A histidine on one helix of the target, a DUF2218 domain-containing protein, is the landmark of this site, with hydrophobic side chains nearby and lysines and arginines around the edge. Every structure and outcome here was computed, and none was measured.

Target sequence: MFARPADFCSRSSCSPPLIRVLFMLQSETQVDTPLAKSYLFKLCKHFARKIRVEFDETTGLAYFPYGTCHFTASATGLTFVLAASDDNQIEQLQQVIEHHLQLMRRAPDPALHWLP

Starting 71-residue minibinder: SRSYEELLIDPAYARPGGPSIADMVEFLDDREEYDEFMRALRRQAAAGDERARRFLRENREMLAERRRELQ

Computed backbone of the complex, before any changes:
């Protein structure tokens, strides 16, 4: 019955507090582009001037006052996952992402489609 | 993608929290894009857009430096 200490400690048994998870809404979209890593760098470098951002070549996490955005870049596109406490904050994050993406060379067209 | 004129007149880009004119300059990739953007911005200033006029007046050194950085 005893799990080995390494196996037990390596599990993500210390999840975020349940209350926090239950109060977070998510929204996701993807942009098809061969320039995903370039887009990720420009967005993360830009946001890092004003807020906490952690990023590398293929992933990023931006901590806005009203929620978070997780970025994932691949050879074919860039995925955004937003998390916030209510629909208004989700919409605010969606607008921020959409408005900044329109500044990119060869910005996506048509408009982004956000999924719950 | 939208033209620079369309971006400059869009109310969403004039509000707090949206990308500023300085942000638009930051995202330009080369001198061709920079020159195209600057033509659009100067047209808006000539048309009486006070936001465009103030930006051009207050940011001369930054704009010159940015153009030198671009290819």
């Amino acid at each position: 019955m005893f799990a080995r200490p390494a196996d037990f400690c390596s599990r993500s048994s210390c999840s975020p507090p349940l209350i926090r998870v239950l109060f977070m809404l998510q929204s996701e979209t993807q942009v098809d582009t061969p320039l995903a890593k370039s887009y990720l760098f420009k967005l993360c470098k830009h946001f890092a001037r004003k807020i906490r951002v952690e990023f590398d070549e293929t992933t990023g996490l931006a901590y806005f006052p009203y929620g978070t955005c997780h970025f994932t870049a691949s050879a074919t596109g860039l995925t955004f996952v937003l998390a916030a406490s209510d629909d208004n904050q989700i919409e605010q994050l969606q607008q921020v992402i959409e408005h900044h993406l329109q500044l990119m060379r060869r910005a996506p067209d048509p408009a982004l489609h956000w999924l719950p | 993608s939208r033209s620079y004129e369309e971006l400059l007149i869009d109310p969403a880009y004039a509000r707090p929290g949206g990308p500023s004119i300085a942000d638009m300059v930051e995202f330009l990739d080369d001198r061709e894009e920079y020159d195209e953007f600057m033509r659009a911005l100067r047209r808006q200033a000539a048309a009486g857009d006070e936001r465009a006029r103030r930006f051009l007046r207050e940011n001369r050194e930054m704009l010159a430096e940015r153009r030198r950085e671009l290819q």

That histidine, target His99, initially lay against binder Ala12, Tyr13 and Pro19. Binder Phe27 met the hydrophobic patch, and several binder acids faced the basic edge. Each step began from the best design so far, and its mutations were kept only if it ranked better.

Step 1 was Ser1→Thr + Asp23→Tyr. Ser1 had grazed target Ala107 and Asp109, while Asp23 rested on target His46. Predicted affinity fell sharply. No reliable pose emerged, possibly because tyrosine was too bulky beside the histidine.

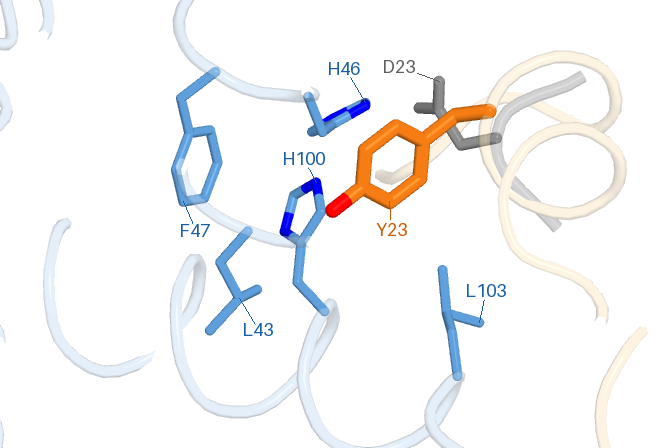
Asp23→Tyr overlaid on the earlier pose near target His46 and Leu103, with the old side chain gray, the new one orange and target residues blue. Each close-up shows one of several predicted models, with close polar atoms joined by dashes; the discussion ignores those that don't recur across predictions.

Step 2, Tyr13→Trp + Val25→Ala, changed a tyrosine hydrogen-bonded to target Gln102 and the His99 backbone, and a valine with no steady contact. It ranked far worse. Trp13 lay on target Gln102 and Leu103 without those bonds and the binder shifted, suggesting that the larger ring fitted poorly.

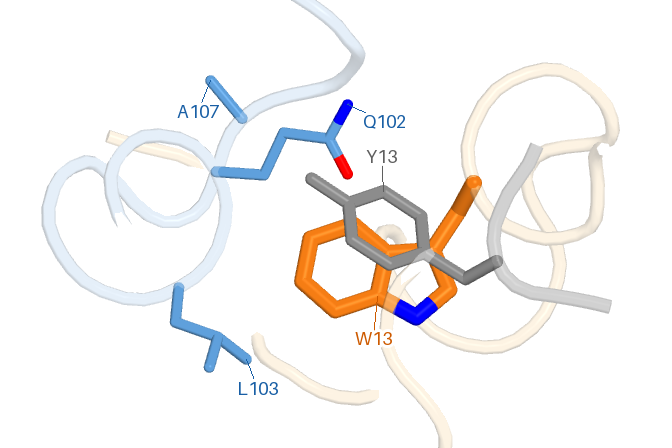
Tyr13→Trp near target Gln102 and Leu103, with the old binder overlaid on the new pose.

Step 3 tried Pro19→Asn + Glu33→Met. Pro19 had nestled against target His99, His100 and Leu103, and Glu33 had paired with target Arg105. The combination was predicted to be very damaging, leaving no dependable pose. Losing either the packing or the salt bridge could have been responsible.

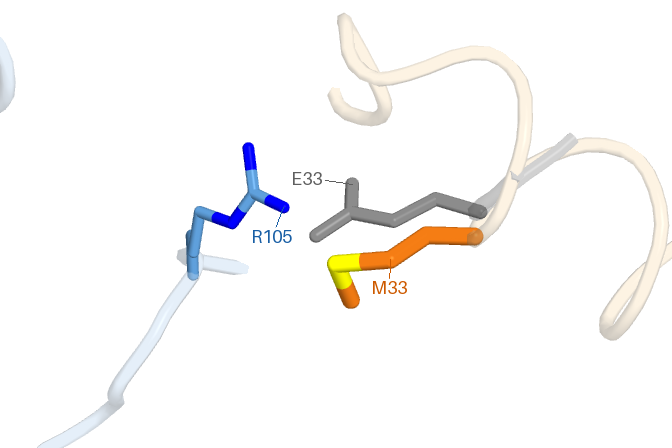
Glu33→Met beside target Arg105, overlaid on the earlier pose.

In step 4, Ala14→Ser + Ser20→Thr altered two loop residues without steady target contacts. The variant came out ahead in the prediction, and both mutations were kept. Neither new residue engaged the target, and binder Arg2 lost its hydrogen bond to target Gln102, so the contacts did not explain the gain.

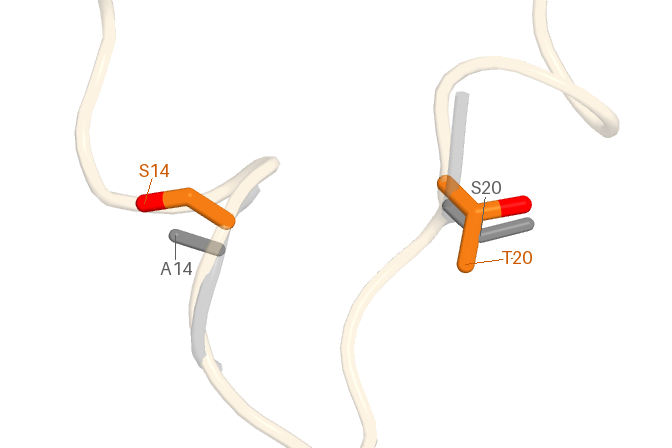
Ala14→Ser + Ser20→Thr, with no target residue close enough to draw.

Step 5 combined Arg2→Tyr + Tyr13→Leu + Phe27→Glu. Arg2 had brushed target Gln102, Tyr13 had touched target His99 and Leu103, and Phe27 had packed against target His46, Leu103 and Met104. Predicted affinity fell steeply, and the binder could not be placed with confidence. A charge in the hydrophobic patch was a plausible cause, though it was not tested alone.

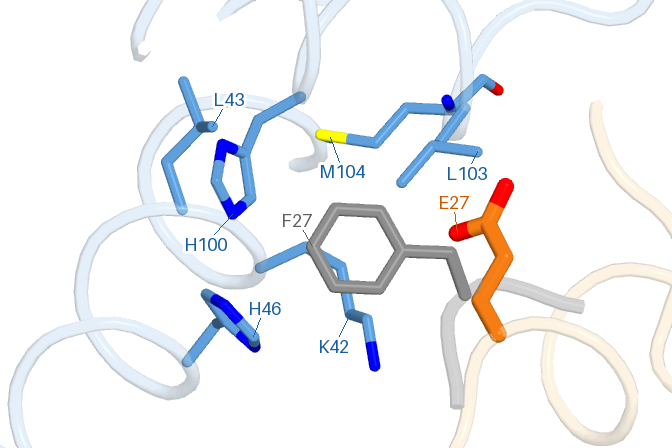
Phe27→Glu among target His46, Leu103 and Met104.

Step 6 was Leu7→Met + Gly18→Met. Leu7 had only skimmed target Gln102 and Leu103, and Gly18 had no steady partner. The pair was predicted to be advantageous and was carried forward. Met7 settled on target Gln102, while Met18 covered target Gln95, Val96 and His99. The added packing from these flexible, nonpolar side chains probably outweighed losses such as the salt bridge from binder Glu33 to target Arg105.

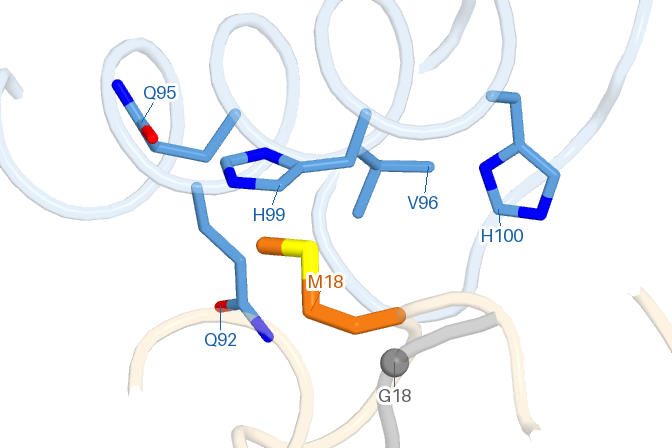
Gly18→Met beside target Gln95, Val96 and His99.

Step 7, Tyr13→Trp + Met18→Gly, replaced that same Met18 along with the tyrosine, which now packed against target His99 and hydrogen-bonded to Gln102. It came out far behind in the prediction. Trp13 touched only target Leu103, and Gly18 scarcely reached target His99, so both mutations may have uncovered the histidine.

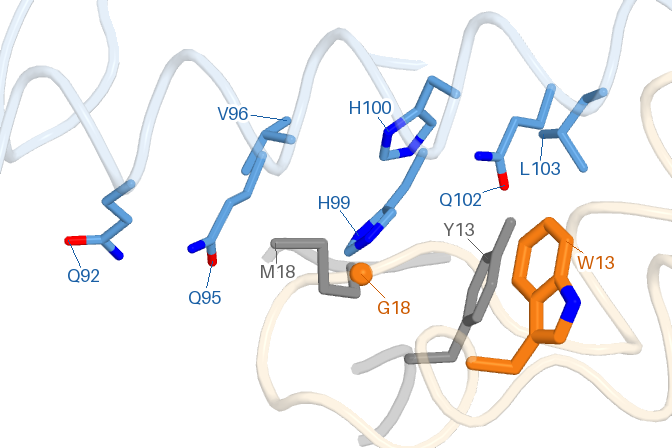
Tyr13→Trp + Met18→Gly near target Val96, His99 and Leu103.

Step 8 introduced Asp10→Glu + Met18→Val + Phe27→Ile. Asp10 had no steady contact, Met18 lay across target Gln95, Val96 and His99, and Phe27 met target Leu43, His46, Leu103 and Met104. The set was predicted to be very harmful. No convincing pose remained, hinting that shorter, branched side chains could not fill these spaces despite being hydrophobic.

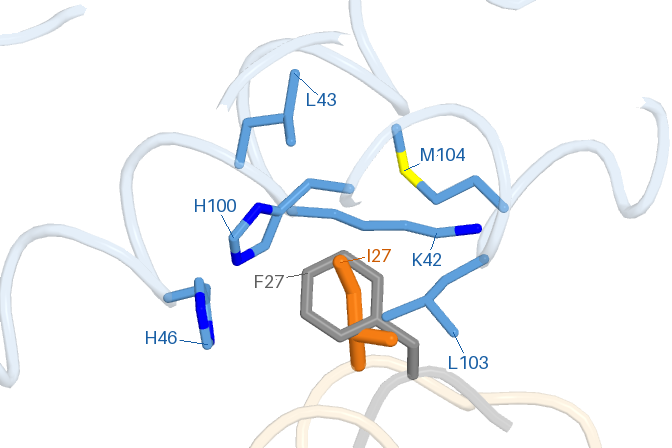
Phe27→Ile among target Leu43, His46, Leu103 and Met104.

Step 9 was Asp10→Glu + Glu26→Met. Asp10 again had no partner, whereas Glu26 had a hydrogen bond to target His46 and a salt bridge to Arg49. The design ranked much worse. Glu10 merely grazed target His99, as Met26 did target Arg49, making the lost carboxylate at 26 the likelier cause.

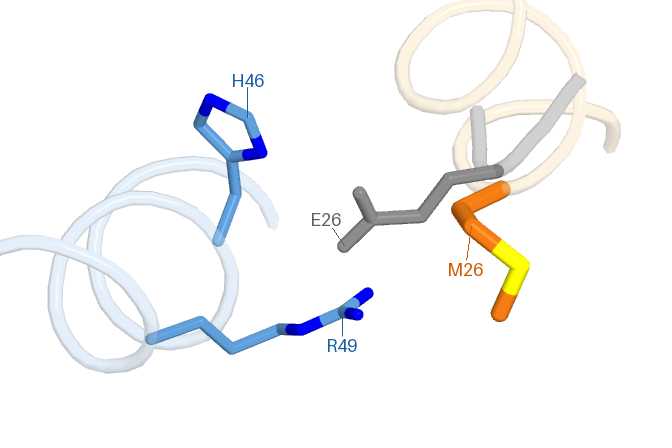
Glu26→Met beside target His46 and Arg49.

Step 10 brought Tyr13→Phe + Gly17→Pro + Glu33→His. Tyr13 had engaged target His99 and Gln102, Gly17 had brushed target Val96 and His100, and Glu33 had leaned on target Arg105. Predicted affinity fell. Phe13 kept its packing but lost the hydrogen bond, Pro17 reached target Tyr66 and Val96, and His33 stayed on the arginine. Proline may have strained the loop, or the basic edge may have favored an acid.

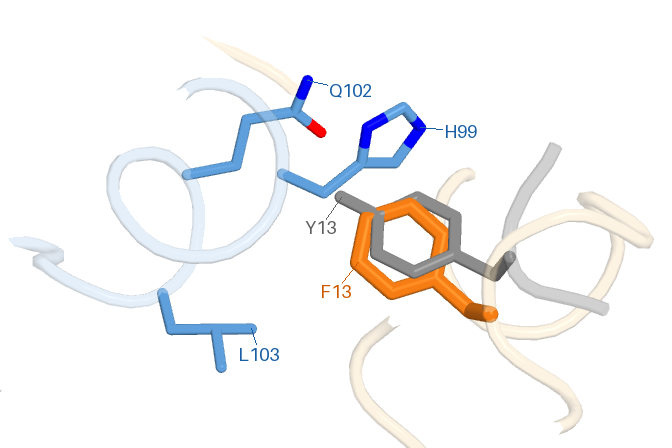
Tyr13→Phe near target His99, Gln102 and Leu103.

Step 11 was Arg2→Pro + Asp23→Glu + Glu36→Arg. Arg2 had hydrogen-bonded to target Gln102 and Arg105, while Asp23 and Glu36 had paired with target Lys50 and Arg105, respectively. The prediction put it far behind. The pose shifted, with Pro2 on target Arg106, Glu23 on target His99 and Arg36 disengaged. Reversing a charge beside the target's arginines plausibly contributed.

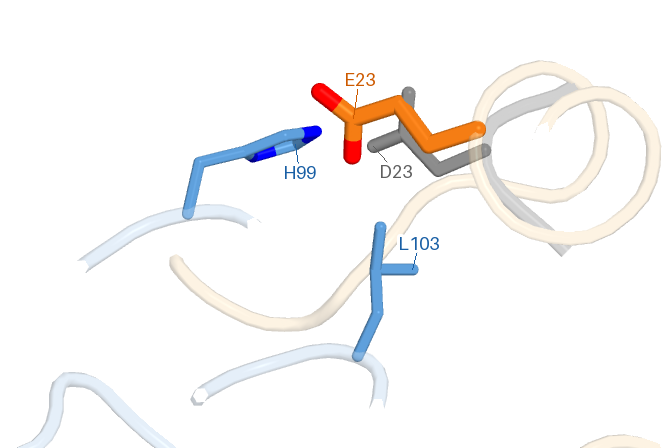
Asp23→Glu near target His99 and Leu103, with the old binder overlaid on the new pose.

Step 12 tried Ala12→Ser + Tyr13→Phe + Arg57→Glu. Ala12 and Tyr13 had rested on target His99, the tyrosine also bonding to target Gln102, and Arg57 had no steady contact. Predicted affinity rose, and all three were kept. Ser12 hydrogen-bonded to the histidine, Phe13 packed against both target residues, and binder Arg15 engaged target Glu91, Gln92 and Gln95. The new polar contacts may explain the gain. Phe13 had also appeared in step 10, so it could not be credited alone.

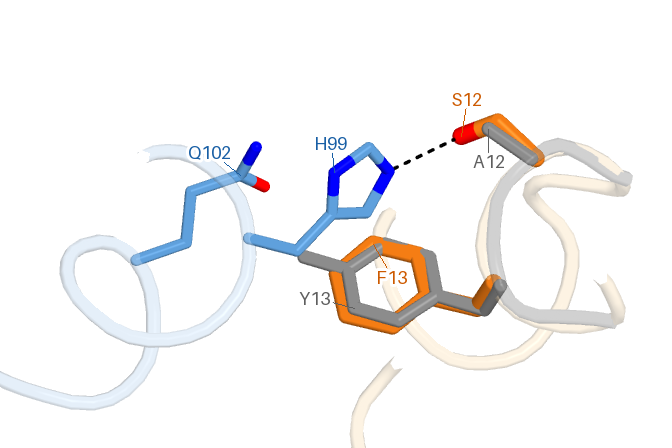
Ala12→Ser + Tyr13→Phe beside target His99 and Gln102.

Step 13, Met18→Trp + Glu26→Arg, changed the methionine spanning target Gln95, Val96 and His99 and the acid holding target His46 and Arg49. It was predicted to be strongly damaging. Trp18 missed target Val96, and Arg26 put its positive charge next to target Arg49, probably turning attraction into repulsion.

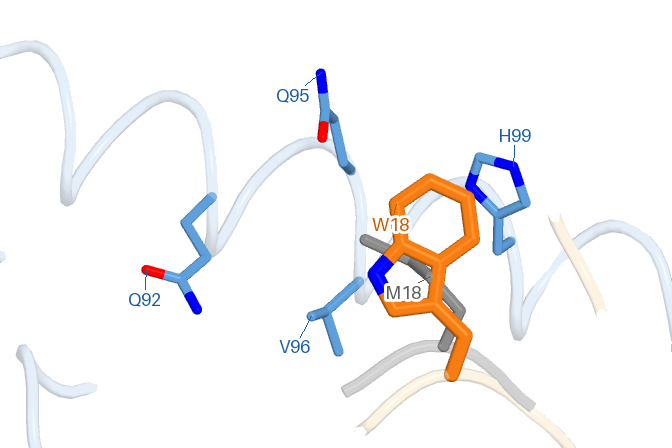
Met18→Trp near target Gln95, Val96 and His99.

Step 14 was Pro16→Asp + Phe27→Val + Asp30→Glu. Pro16 had a backbone hydrogen bond to target Gln92, Phe27 filled the hydrophobic patch, and Asp30 paired with target Arg106. The variant ranked far worse and had no trustworthy pose. Valine was probably too small to replace the ring, although the other mutations may have contributed.

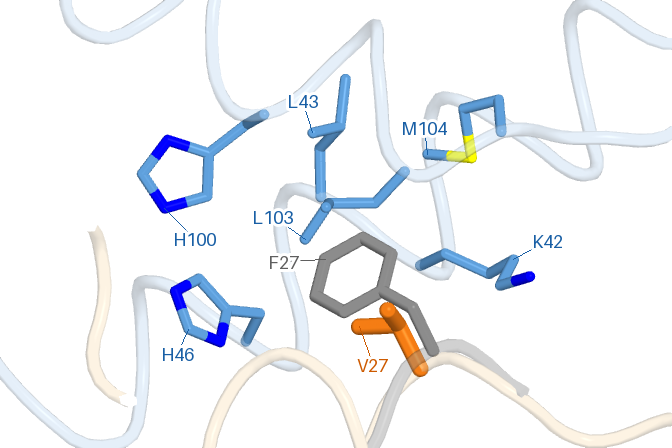
Phe27→Val overlaid on the earlier pose among target Leu43, His46 and Met104.

Step 15 combined Ser3→His + Pro19→Asn + Phe27→Tyr. Ser3 had skimmed target Arg105, Pro19 sat on target His99, His100 and Leu103, and Phe27 occupied its usual patch. Predicted affinity fell a long way. In a shifted pose, His3 met target Arg106, Asn19 lost steady contact, and Tyr27 hydrogen-bonded to target His100 but left Leu43. Either the missing proline or the added hydroxyl could have displaced the binder.

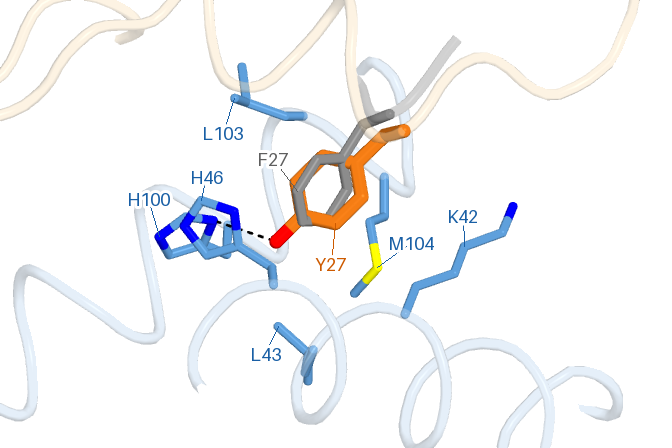
Phe27→Tyr among target Leu43, His46, His100 and Leu103.

Step 16 was Pro19→Asp + Asp23→Glu + Asp29→Gln. Pro19 had those same partners, while Asp23 and Asp29 formed salt bridges with target Lys50 and Lys42, respectively. This came out behind in the prediction. Asp19 disengaged, Glu23 touched target His46, His99 and Leu103, and Gln29 reached target Leu35, Ser38, Tyr39 and Lys42. These contacts apparently did not repay the loss of the proline packing and both salt bridges.

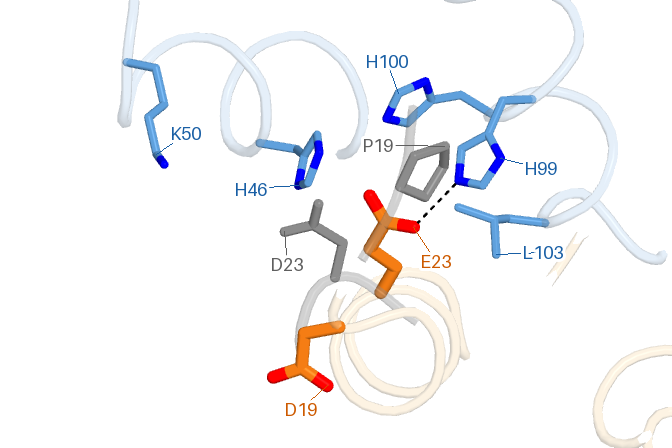
Pro19→Asp + Asp23→Glu near target His46, Lys50 and His99.

In step 17, Tyr4→Met + Met18→Gly replaced a ring lying on target Arg105 and the side chain covering target Gln95, Val96 and His99. The pair was predicted to be severely harmful. No reliable pose was found. As in step 7, losing the Met18 packing was a likely factor, though neither step isolated it.

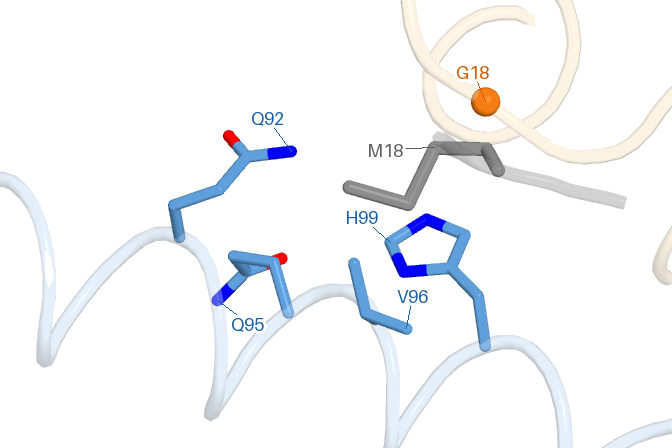
Met18→Gly overlaid on the earlier pose near target Gln95, Val96 and His99.

The overall best design came from step 12 and carried Leu7→Met + Ala12→Ser + Tyr13→Phe + Ala14→Ser + Gly18→Met + Ser20→Thr + Arg57→Glu. It ranked far better than the start, with a confidently predicted interface.

Final sequence: SRSYEEMLIDPSFSRPGMPTIADMVEFLDDREEYDEFMRALRRQAAAGDERARRFLEENREMLAERRRELQ

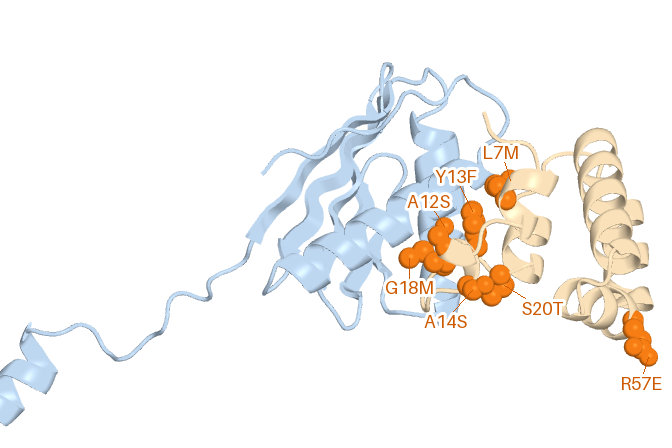
The whole final complex, with the target pale blue, the binder pale orange and side chains that differ from the start as orange spheres.

Taken together, the predictions favored a binder that surrounded target His99 with a small hydrogen-bonding residue at 12, phenylalanine or tyrosine at 13, methionine at 18 and proline at 19. They also favored binder Phe27 against target Leu43, His46, Leu103 and Met104. Around that core, binder acids at 23, 26, 29, 30, 33 and 36 matched the target's lysines and arginines, while binder Arg15 paired with target Glu91. Because mutations always came in groups, the warnings are inferences, but the predictions argued against tryptophan at 13, shrinking or enlarging Met18, replacing Pro19 or Phe27 even with a related side chain, and neutralizing or reversing the acids facing the basic edge, especially Glu26.